Target, a putative pterin-4-alpha-carbinolamine dehydratase from Pseudomonadota: MVDTSAEDTIAPPLTLRHCRPRAREAALSAEMIAVLLEELPEWRVEGGVLTRLFAFGDYRETIAFVNASAWISQREDHHPELHVGYNRCQVQYVTHEVGGLSENDFICAAMLDALLARG

Starting binder, a nanobody numbered sequentially along its chain: QVQLVESGGGSVQAGGSLRLSCVASGDTSSIGVAGWFRQAPGKEREGVAALFIRLGDTYYADSVKGRFTVSLDNAKNTVYLQMNSLKPEDTALYYCAAIKLRLRPGGSPFVEMYWGQGTQVTVSA

Backbone model:
């Protein structure tokens, strides 16, 4: 161990960051996506979008989740595609401005996960 | 179940202030989001402010930023909406909302939304 950059600074948790406009920025590299996915074990990248399927007991639960998620989307001014069924909601994030995924997608995904806690 | 009871509405002149209260009772242990919606006559219901209790963060609609403040008194199970610099456009029926969000044993989500009856706010020009 000749050199240990002991300051390998850990960026703040995703839920402590905020989305921002990403115009004229490059999409995240595959390497960075892999790192961020480690924080989001329930999420996958499929067809270039960051996605998770949330399953619920019934439609009332599903719509309640959609309502909670909408407050996050509006606060961050970053909105997913939602595919809502009777007892399921597939959430898909992508950042069209960069032609791929940005940190915004991962920030919002982490915030959605944080809504759910073991009770 | 969760019951939500709003209070603090009334009539006030433009530029005035009101504080709404929402007392939650029943099984409140899994509430992860609490907040306020409003509906003016002939308009759709809109979200005004919310507390993300586990995130420790808030949401405000653009129309109320800087004028409204949402807060929580955990000991009283009460969510407040402090409304300052009120405008006639703020006239509406204000509803408290709470959302339970937790994982069931086995890891599947449980989510349930509750609404209060609403309290009227009227702002005179």
């Amino acid at each position: 161990m000749v050199d240990t950059s002991a300051e390998d600074t850990i960026a703040p948790p995703l839920t402590l960051r905020h989305c921002r406009p990403r115009a004229r920025e490059a999409a995240l590299s595959a390497e960075m996506i892999a790192v961020l996915l480690e924080e989001l074990p329930e999420w996958r990248v499929e067809g270039g979008v960051l996605t998770r399927l949330f399953a619920f007991g019934d439609y009332r639960e599903t719509i309640a989740f959609v309502n909670a998620s909408a407050w996050i989307s509006q606060r961050e001014d970053h909105h997913p595609e939602l595919h809502v069924g009777y007892n399921r909601c597939q959430v898909q994030y992508v950042t069209h401005e960069v032609g791929g995924l940005s940190e915004n997608d991962f920030i919002c995904a982490a915030m959605l996960d944080a809504l759910l806690a073991r009770g | 179940q969760v019951q939500l009871v709003e209070s603090g509405g009334g009539s006030v002149q433009a530029g005035g202030s009101l504080r709404l209260s929402c007392v939650a009772s029943g099984d409140t242990s899994s509430i992860g989001v609490a907040g306020w919606f409003r509906q003016a006559p002939g308009k759709e219901r809109e979200g005004v402010a919310a507390l993300f209790i586990r995130l420790g963060d808030t949401y405000y609609a653009d129309s109320v930023k800087g004028r409204f403040t949402v807060s929580l008194d955990n000991a009283k199970n009460t969510v407040y909406l402090q409304m300052n610099s009120l405008k006639p456009e703020d006239t509406a029926l204000y509803y408290c909302a709470a959302i339970k969000l937790r994982l069931r044993p086995g890891g599947s989500p449980f989510v349930e939304m509750y609404w209060g009856q609403g309290t009227q706010v009227t702002v005179s020009a």

The site is largely helical. The binder's CDR2, helped by V33 and F37, gathers around target W71, I72 and R75. CDR3 covers a hydrophobic patch including target F56, F65, L115 and L116, and forms salt bridges with target R60 and E61. Every structure and effect described here comes from computational prediction rather than measurement. The starting binder is the first working design.

Would you expect L55I, L101F and S108T to help engagement? Binder L55 rests on target T15, M111 and A114, and L101 on target L115 and L116, while S108 has no steady partner.

Prediction: No, they should hinder it. The variant cannot be placed reliably, so contacts offer no explanation.

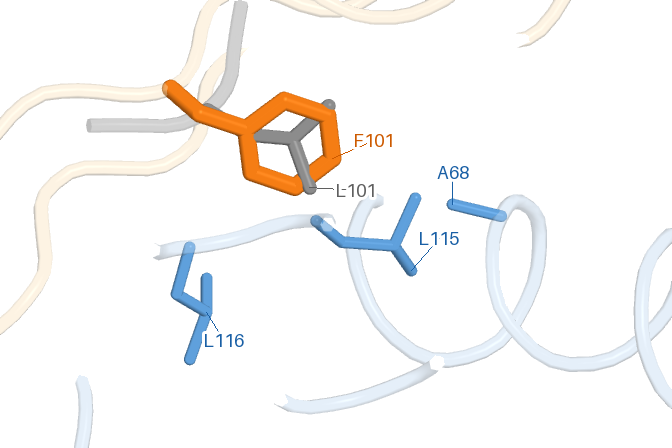
L101F near target A68, L115 and L116, with the old side chain gray, the new one orange and target residues blue. The close-ups each come from a single predicted structure, whose polar contacts are dashed; the discussion ignores those that don't recur across predictions.

Is binding increased, decreased or unchanged with just L101F and S108T? These replace the leucine against target L115 and L116 and the unengaged serine.

Prediction: Decreased. F101 keeps those partners and adds target A68, while T108 grazes target A55 and F56. The added contacts do not account for the decline.

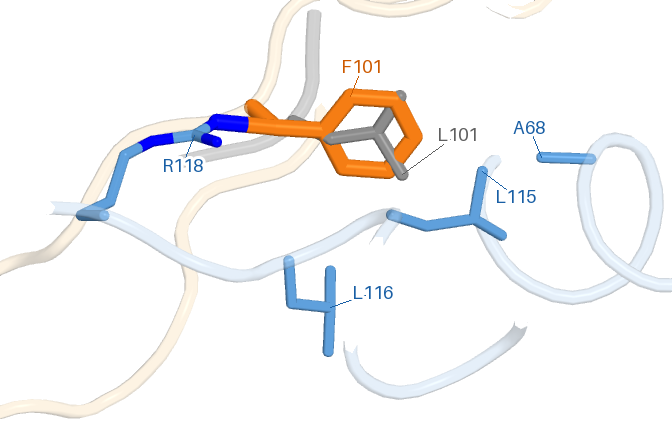
L101F beside target A68, L115, L116 and R118.

What is the binding consequence of I99F, L103Q and V111Y? I99 touches target A68, L103 meets target L116, R118 and the A117 backbone, and V111 sits against target F56, A64 and F65.

Prediction: Greatly reduced binding, with no dependable pose. The aromatic rings may crowd the target helix, though no replacement is tested alone.

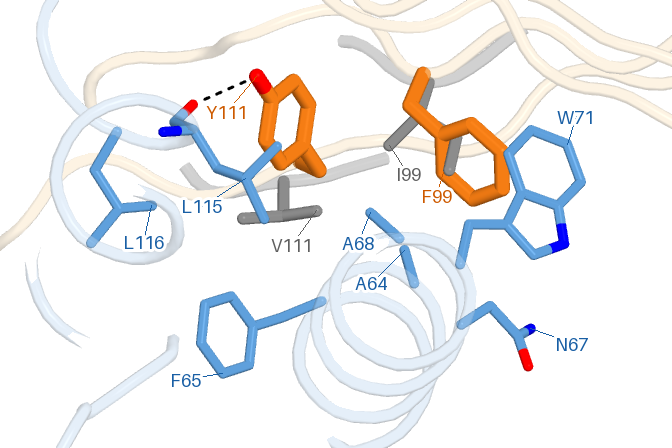
V111Y and I99F near target A64, F65, A68 and W71.

Do L55A and D57L loosen the binder's hold? L55 covers target T15, M111 and A114, and D57 forms a salt bridge with target R75.

Prediction: Yes, considerably, and the binding arrangement becomes uncertain. Alanine may leave too little hydrophobic surface at position 55, but its effect cannot be separated from that of D57L.

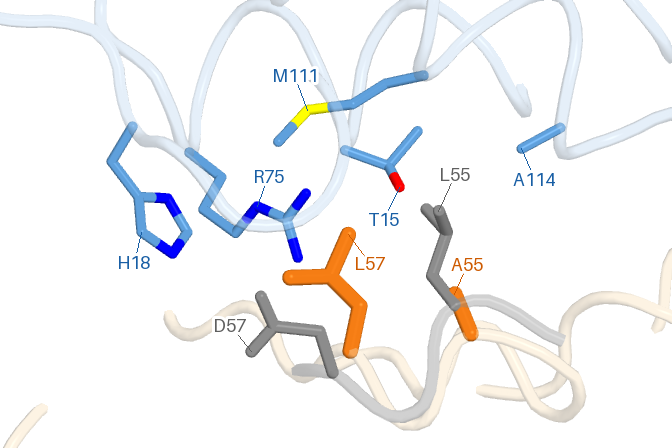
D57L and L55A, overlaid on the earlier design's pose, near target T15, R75 and M111.

How do T58S, R102K and R104I change binding? The T58 backbone hydrogen-bonds to target R75, R102 brushes target L116 and A117, and R104 pairs with target E61.

Prediction: They erode it severely, leaving no trustworthy complex. Isoleucine cannot form the salt bridge at position 104, which may contribute.

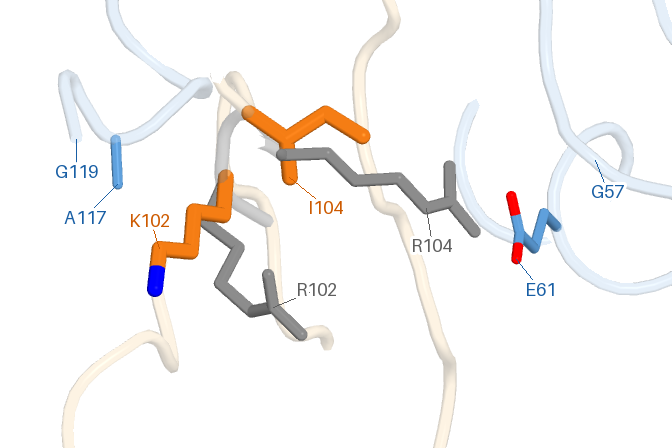
R102K and R104I near target G57, E61 and A117.

Should R102K with F110P help engagement? R102 only skims target L116 and A117, as F110 does target E61.

Prediction: No, it should hinder engagement greatly. No clear pose emerges. Proline restricts the backbone and might reshape CDR3 even from a position with little target contact.

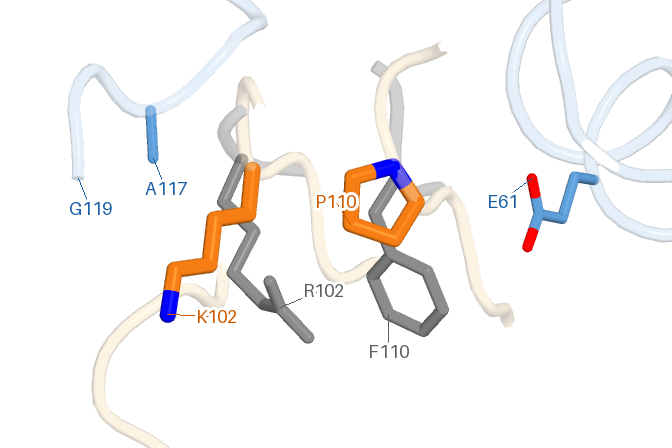
R102K and F110P near target E61, A117 and G119.

How would you classify the effect of D57Y, L101Y and F110L on binding? D57 pairs with target R75, L101 lies on target L115 and L116, and F110 grazes target E61.

Prediction: Sharply decreased. The new contacts are uncertain, but a tyrosine hydroxyl at position 101 could be costly to bury among leucines.

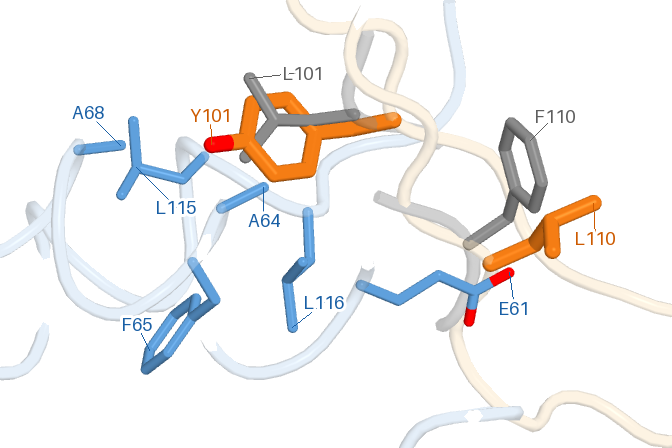
L101Y and F110L near target E61, F65, L115 and L116.

What follows from L101Y, L103D and P109L? L101 and L103 lie along target L115 to R118, and P109 contacts target A55, F56 and L116.

Prediction: Much weaker binding, without a settled pose. Bringing a hydroxyl and a charge to a hydrophobic surface is a plausible cause.

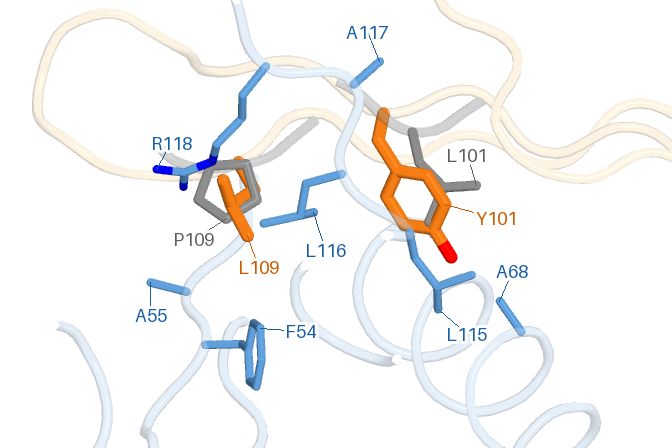
P109L and L101Y near target F54, A55, L115 and L116.

Do L101F, S108T and P109V reduce the hold? L101 meets target L115 and L116, S108 lacks a steady contact, and P109 rests on target A55, F56 and L116.

Prediction: No, the hold becomes far firmer, and this variant becomes the working design. F101 contacts target F65, A68, L115 and L116 and makes a backbone hydrogen bond with A117. T108 settles on target A55 and F56. V109 lies against target F56 and L116 and bonds backbone to backbone with A55. Binder V111 trades target F65 for E61, and I99 leaves target A68.

L101F with S108T was unfavorable, so P109V makes the difference in this background. Valine has the backbone NH that proline lacks, which may permit the new bond. Leucine has one too, so its larger side chain or its companion replacements may explain the P109L variant's result.

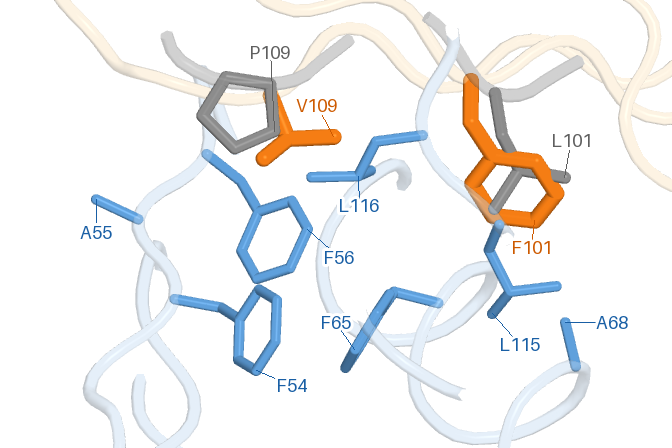
L101F and P109V near target A55, F56, F65 and L116.

What do L55I and D57L do to binding? L55 touches target T15, M111 and A114. D57 pairs with target R75 but also lies near the like-charged target E76.

Prediction: They boost it, and both join the working design. I55 retains target T15 and M111, L57 nestles against target I72, R75 and M111, and L103 picks up a backbone bond to target A117. Hydrophobic contact and relief of repulsion may outweigh the lost salt bridge. D57L fared badly with L55A, so it may need a bulkier neighbor or the revised CDR3.

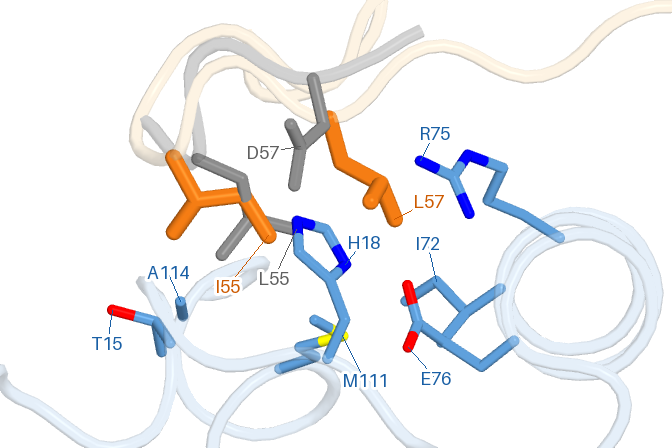
D57L and L55I near target T15, I72, R75, E76 and M111.

Would you expect A50L, L57E and F110R to aid engagement? A50 touches target W71, L57 meets target I72, R75 and M111, and F110 brushes target E61.

Prediction: No, engagement seems about the same, and the working design stays. L50 still touches target W71, while E57 hydrogen-bonds to target H18 and pairs with R75. R110 forms a salt bridge with target E61 as binder R104 loses its own. Gains and losses may simply cancel.

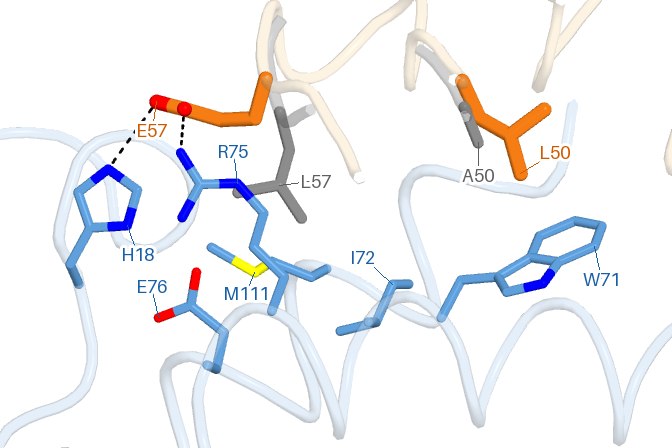
L57E and A50L near target H18, W71 and R75.

Does binding rise, fall or hold steady with F101H, L103D and F110N? F101 sits among target F65, L115 and L116, both it and L103 bond to the target A117 backbone, and F110 skims target E61.

Prediction: It falls steeply, and no reliable pose remains. All three replacements add polarity, which probably matters most in the hydrophobic surroundings of position 101.

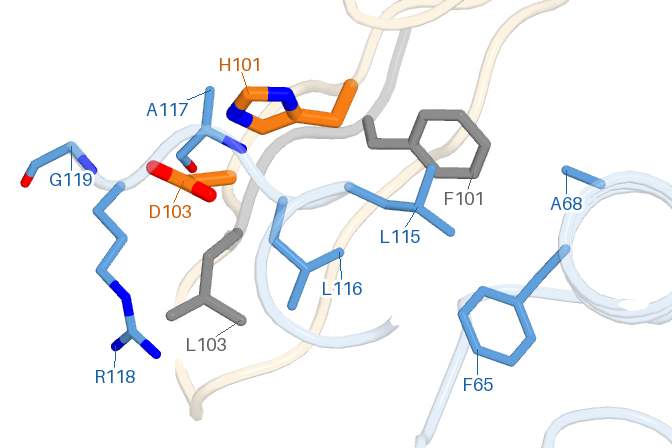
F101H and L103D, overlaid on the earlier design's pose, near target F65, L115, L116 and A117.

How would you sum up R104H, V109A and V111K? R104 pairs with target E61, V109 meets target A55, F56 and L116, and V111 lies against target F56, E61 and A64.

Prediction: Greatly reduced binding, with placement uncertain. A weakened salt bridge, a smaller side chain at 109 and a charge beside the hydrophobic patch could each contribute.

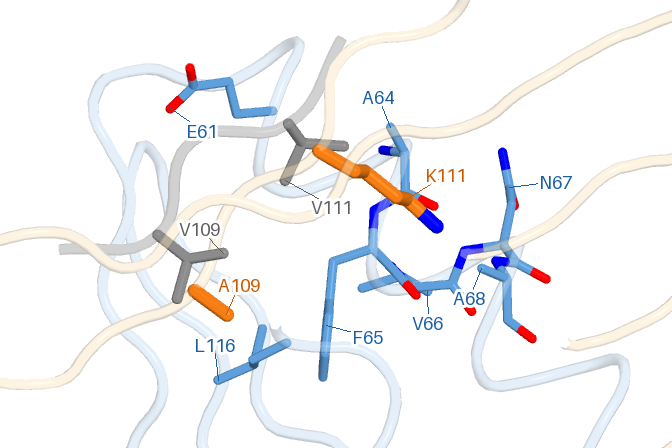
V111K and V109A, overlaid on the earlier design's pose, near target E61, A64, F65 and L116.

Do F52Y and F110Y weaken the hold? F52 rests on target W71, I72 and L115, while F110 hardly reaches target E61.

Prediction: Yes, the hold is reduced. Y52 keeps its partners and adds hydrogen bonds to the target A68 and I72 backbones, and Y110 stays peripheral. However, L57 loses target M111, and L103 its bond to target A117. Accommodating the hydroxyl at 52 may cost more than its bonds return.

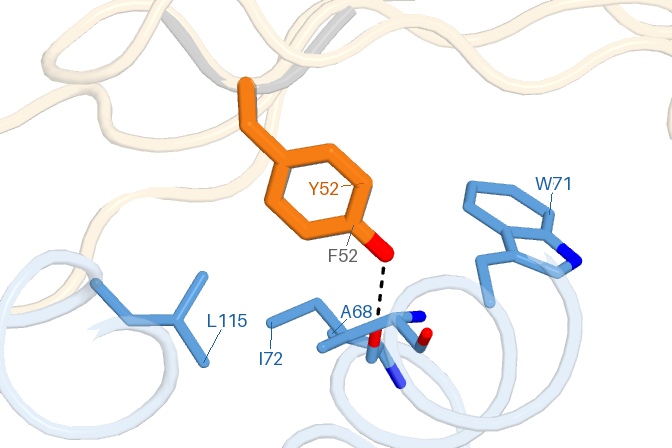
F52Y beside target A68, W71, I72 and L115.

How do V33W and A50F alter binding? Both small binder residues lie against target W71.

Prediction: They erode it. Both new rings contact target W71, but binder F37 no longer does, suggesting that the bulk displaces an existing partner.

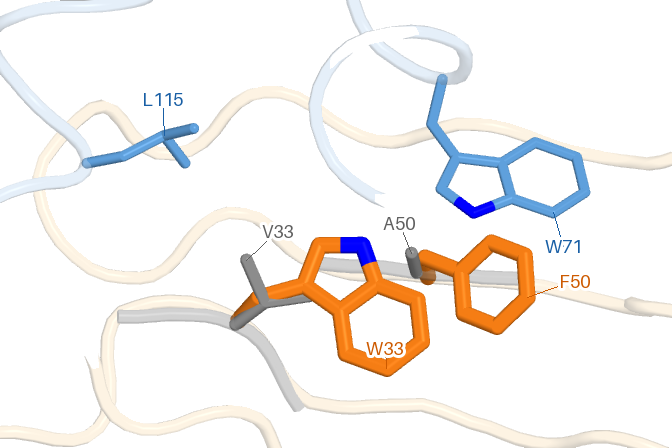
V33W and A50F near target W71 and L115.

Are F52W and R102Y likely to help engagement? F52 contacts target W71, I72 and L115, and R102 grazes target A117.

Prediction: No, they should hinder it greatly. W52 keeps the same partners and Y102 leans on target A117, but V33 loses target W71 and L57 loses target I72. Tryptophan may push its neighbors aside, though this hardly explains so large a drop.

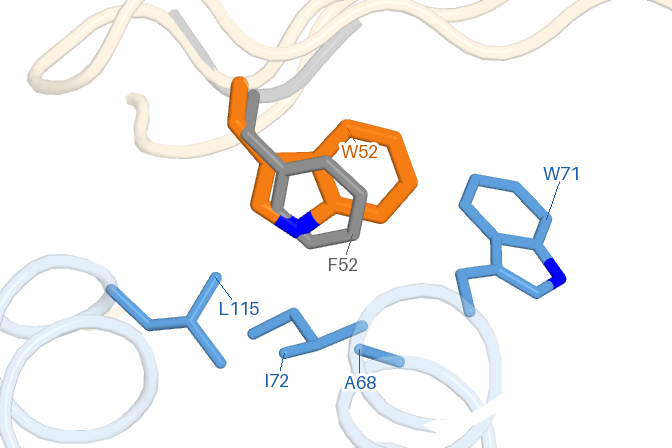
F52W beside target A68, W71, I72 and L115.

Is binding increased, decreased or unchanged by V33I, I55L and Y59R? V33 touches target W71, I55 target T15 and M111, and Y59 target W71 and Q74.

Prediction: Decreased. I33 shifts to target L115, L55 adds target I72 and A114, and R59 keeps only target W71. Despite some gains elsewhere, F37 loses target W71 and L57 loses target I72 and M111, so a disturbed fit around that helix may be responsible.

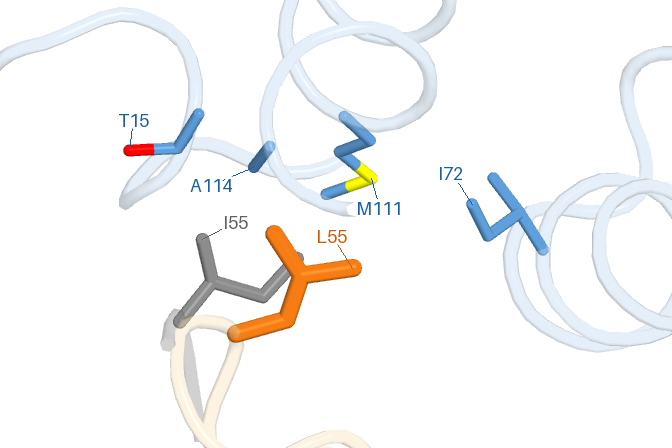
I55L near target T15, I72, M111 and A114.

The best design overall carries L55I, D57L, L101F, S108T and P109V, and is predicted to bind far better than the start, with a confidently modelled interface: QVQLVESGGGSVQAGGSLRLSCVASGDTSSIGVAGWFRQAPGKEREGVAALFIRIGLTYYADSVKGRFTVSLDNAKNTVYLQMNSLKPEDTALYYCAAIKFRLRPGGTVFVEMYWGQGTQVTVSA

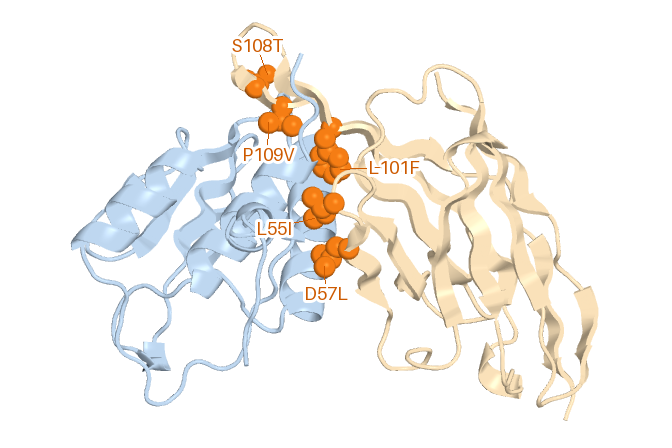
The final complex, with the target pale blue, the binder pale orange and the replaced side chains as orange spheres.

For this target, the predictions favor a CDR3 that combines hydrophobic fit with backbone hydrogen bonds. Binder F101 covers target F65, L115 and L116, while T108, V109 and V111 gather around target F56. Valine at 109 is what makes the F101 and T108 combination pay off. Backbone bonds reach target A55 and A117, and binder R104 and E112 pair with target E61 and R60.

Around target W71, they favor small side chains at binder 33 and 50 and the aromatics F37, F52 and Y59, with aliphatic I55 and L57 facing target M111. Glutamate at 57 is tolerated in one combination. Although the evidence comes from grouped replacements, the predictions argue against larger rings around target W71, polar side chains at binder 101, 103 and 111, proline at 110, and removal of R104. Extra contacts alone are no assurance of a better design.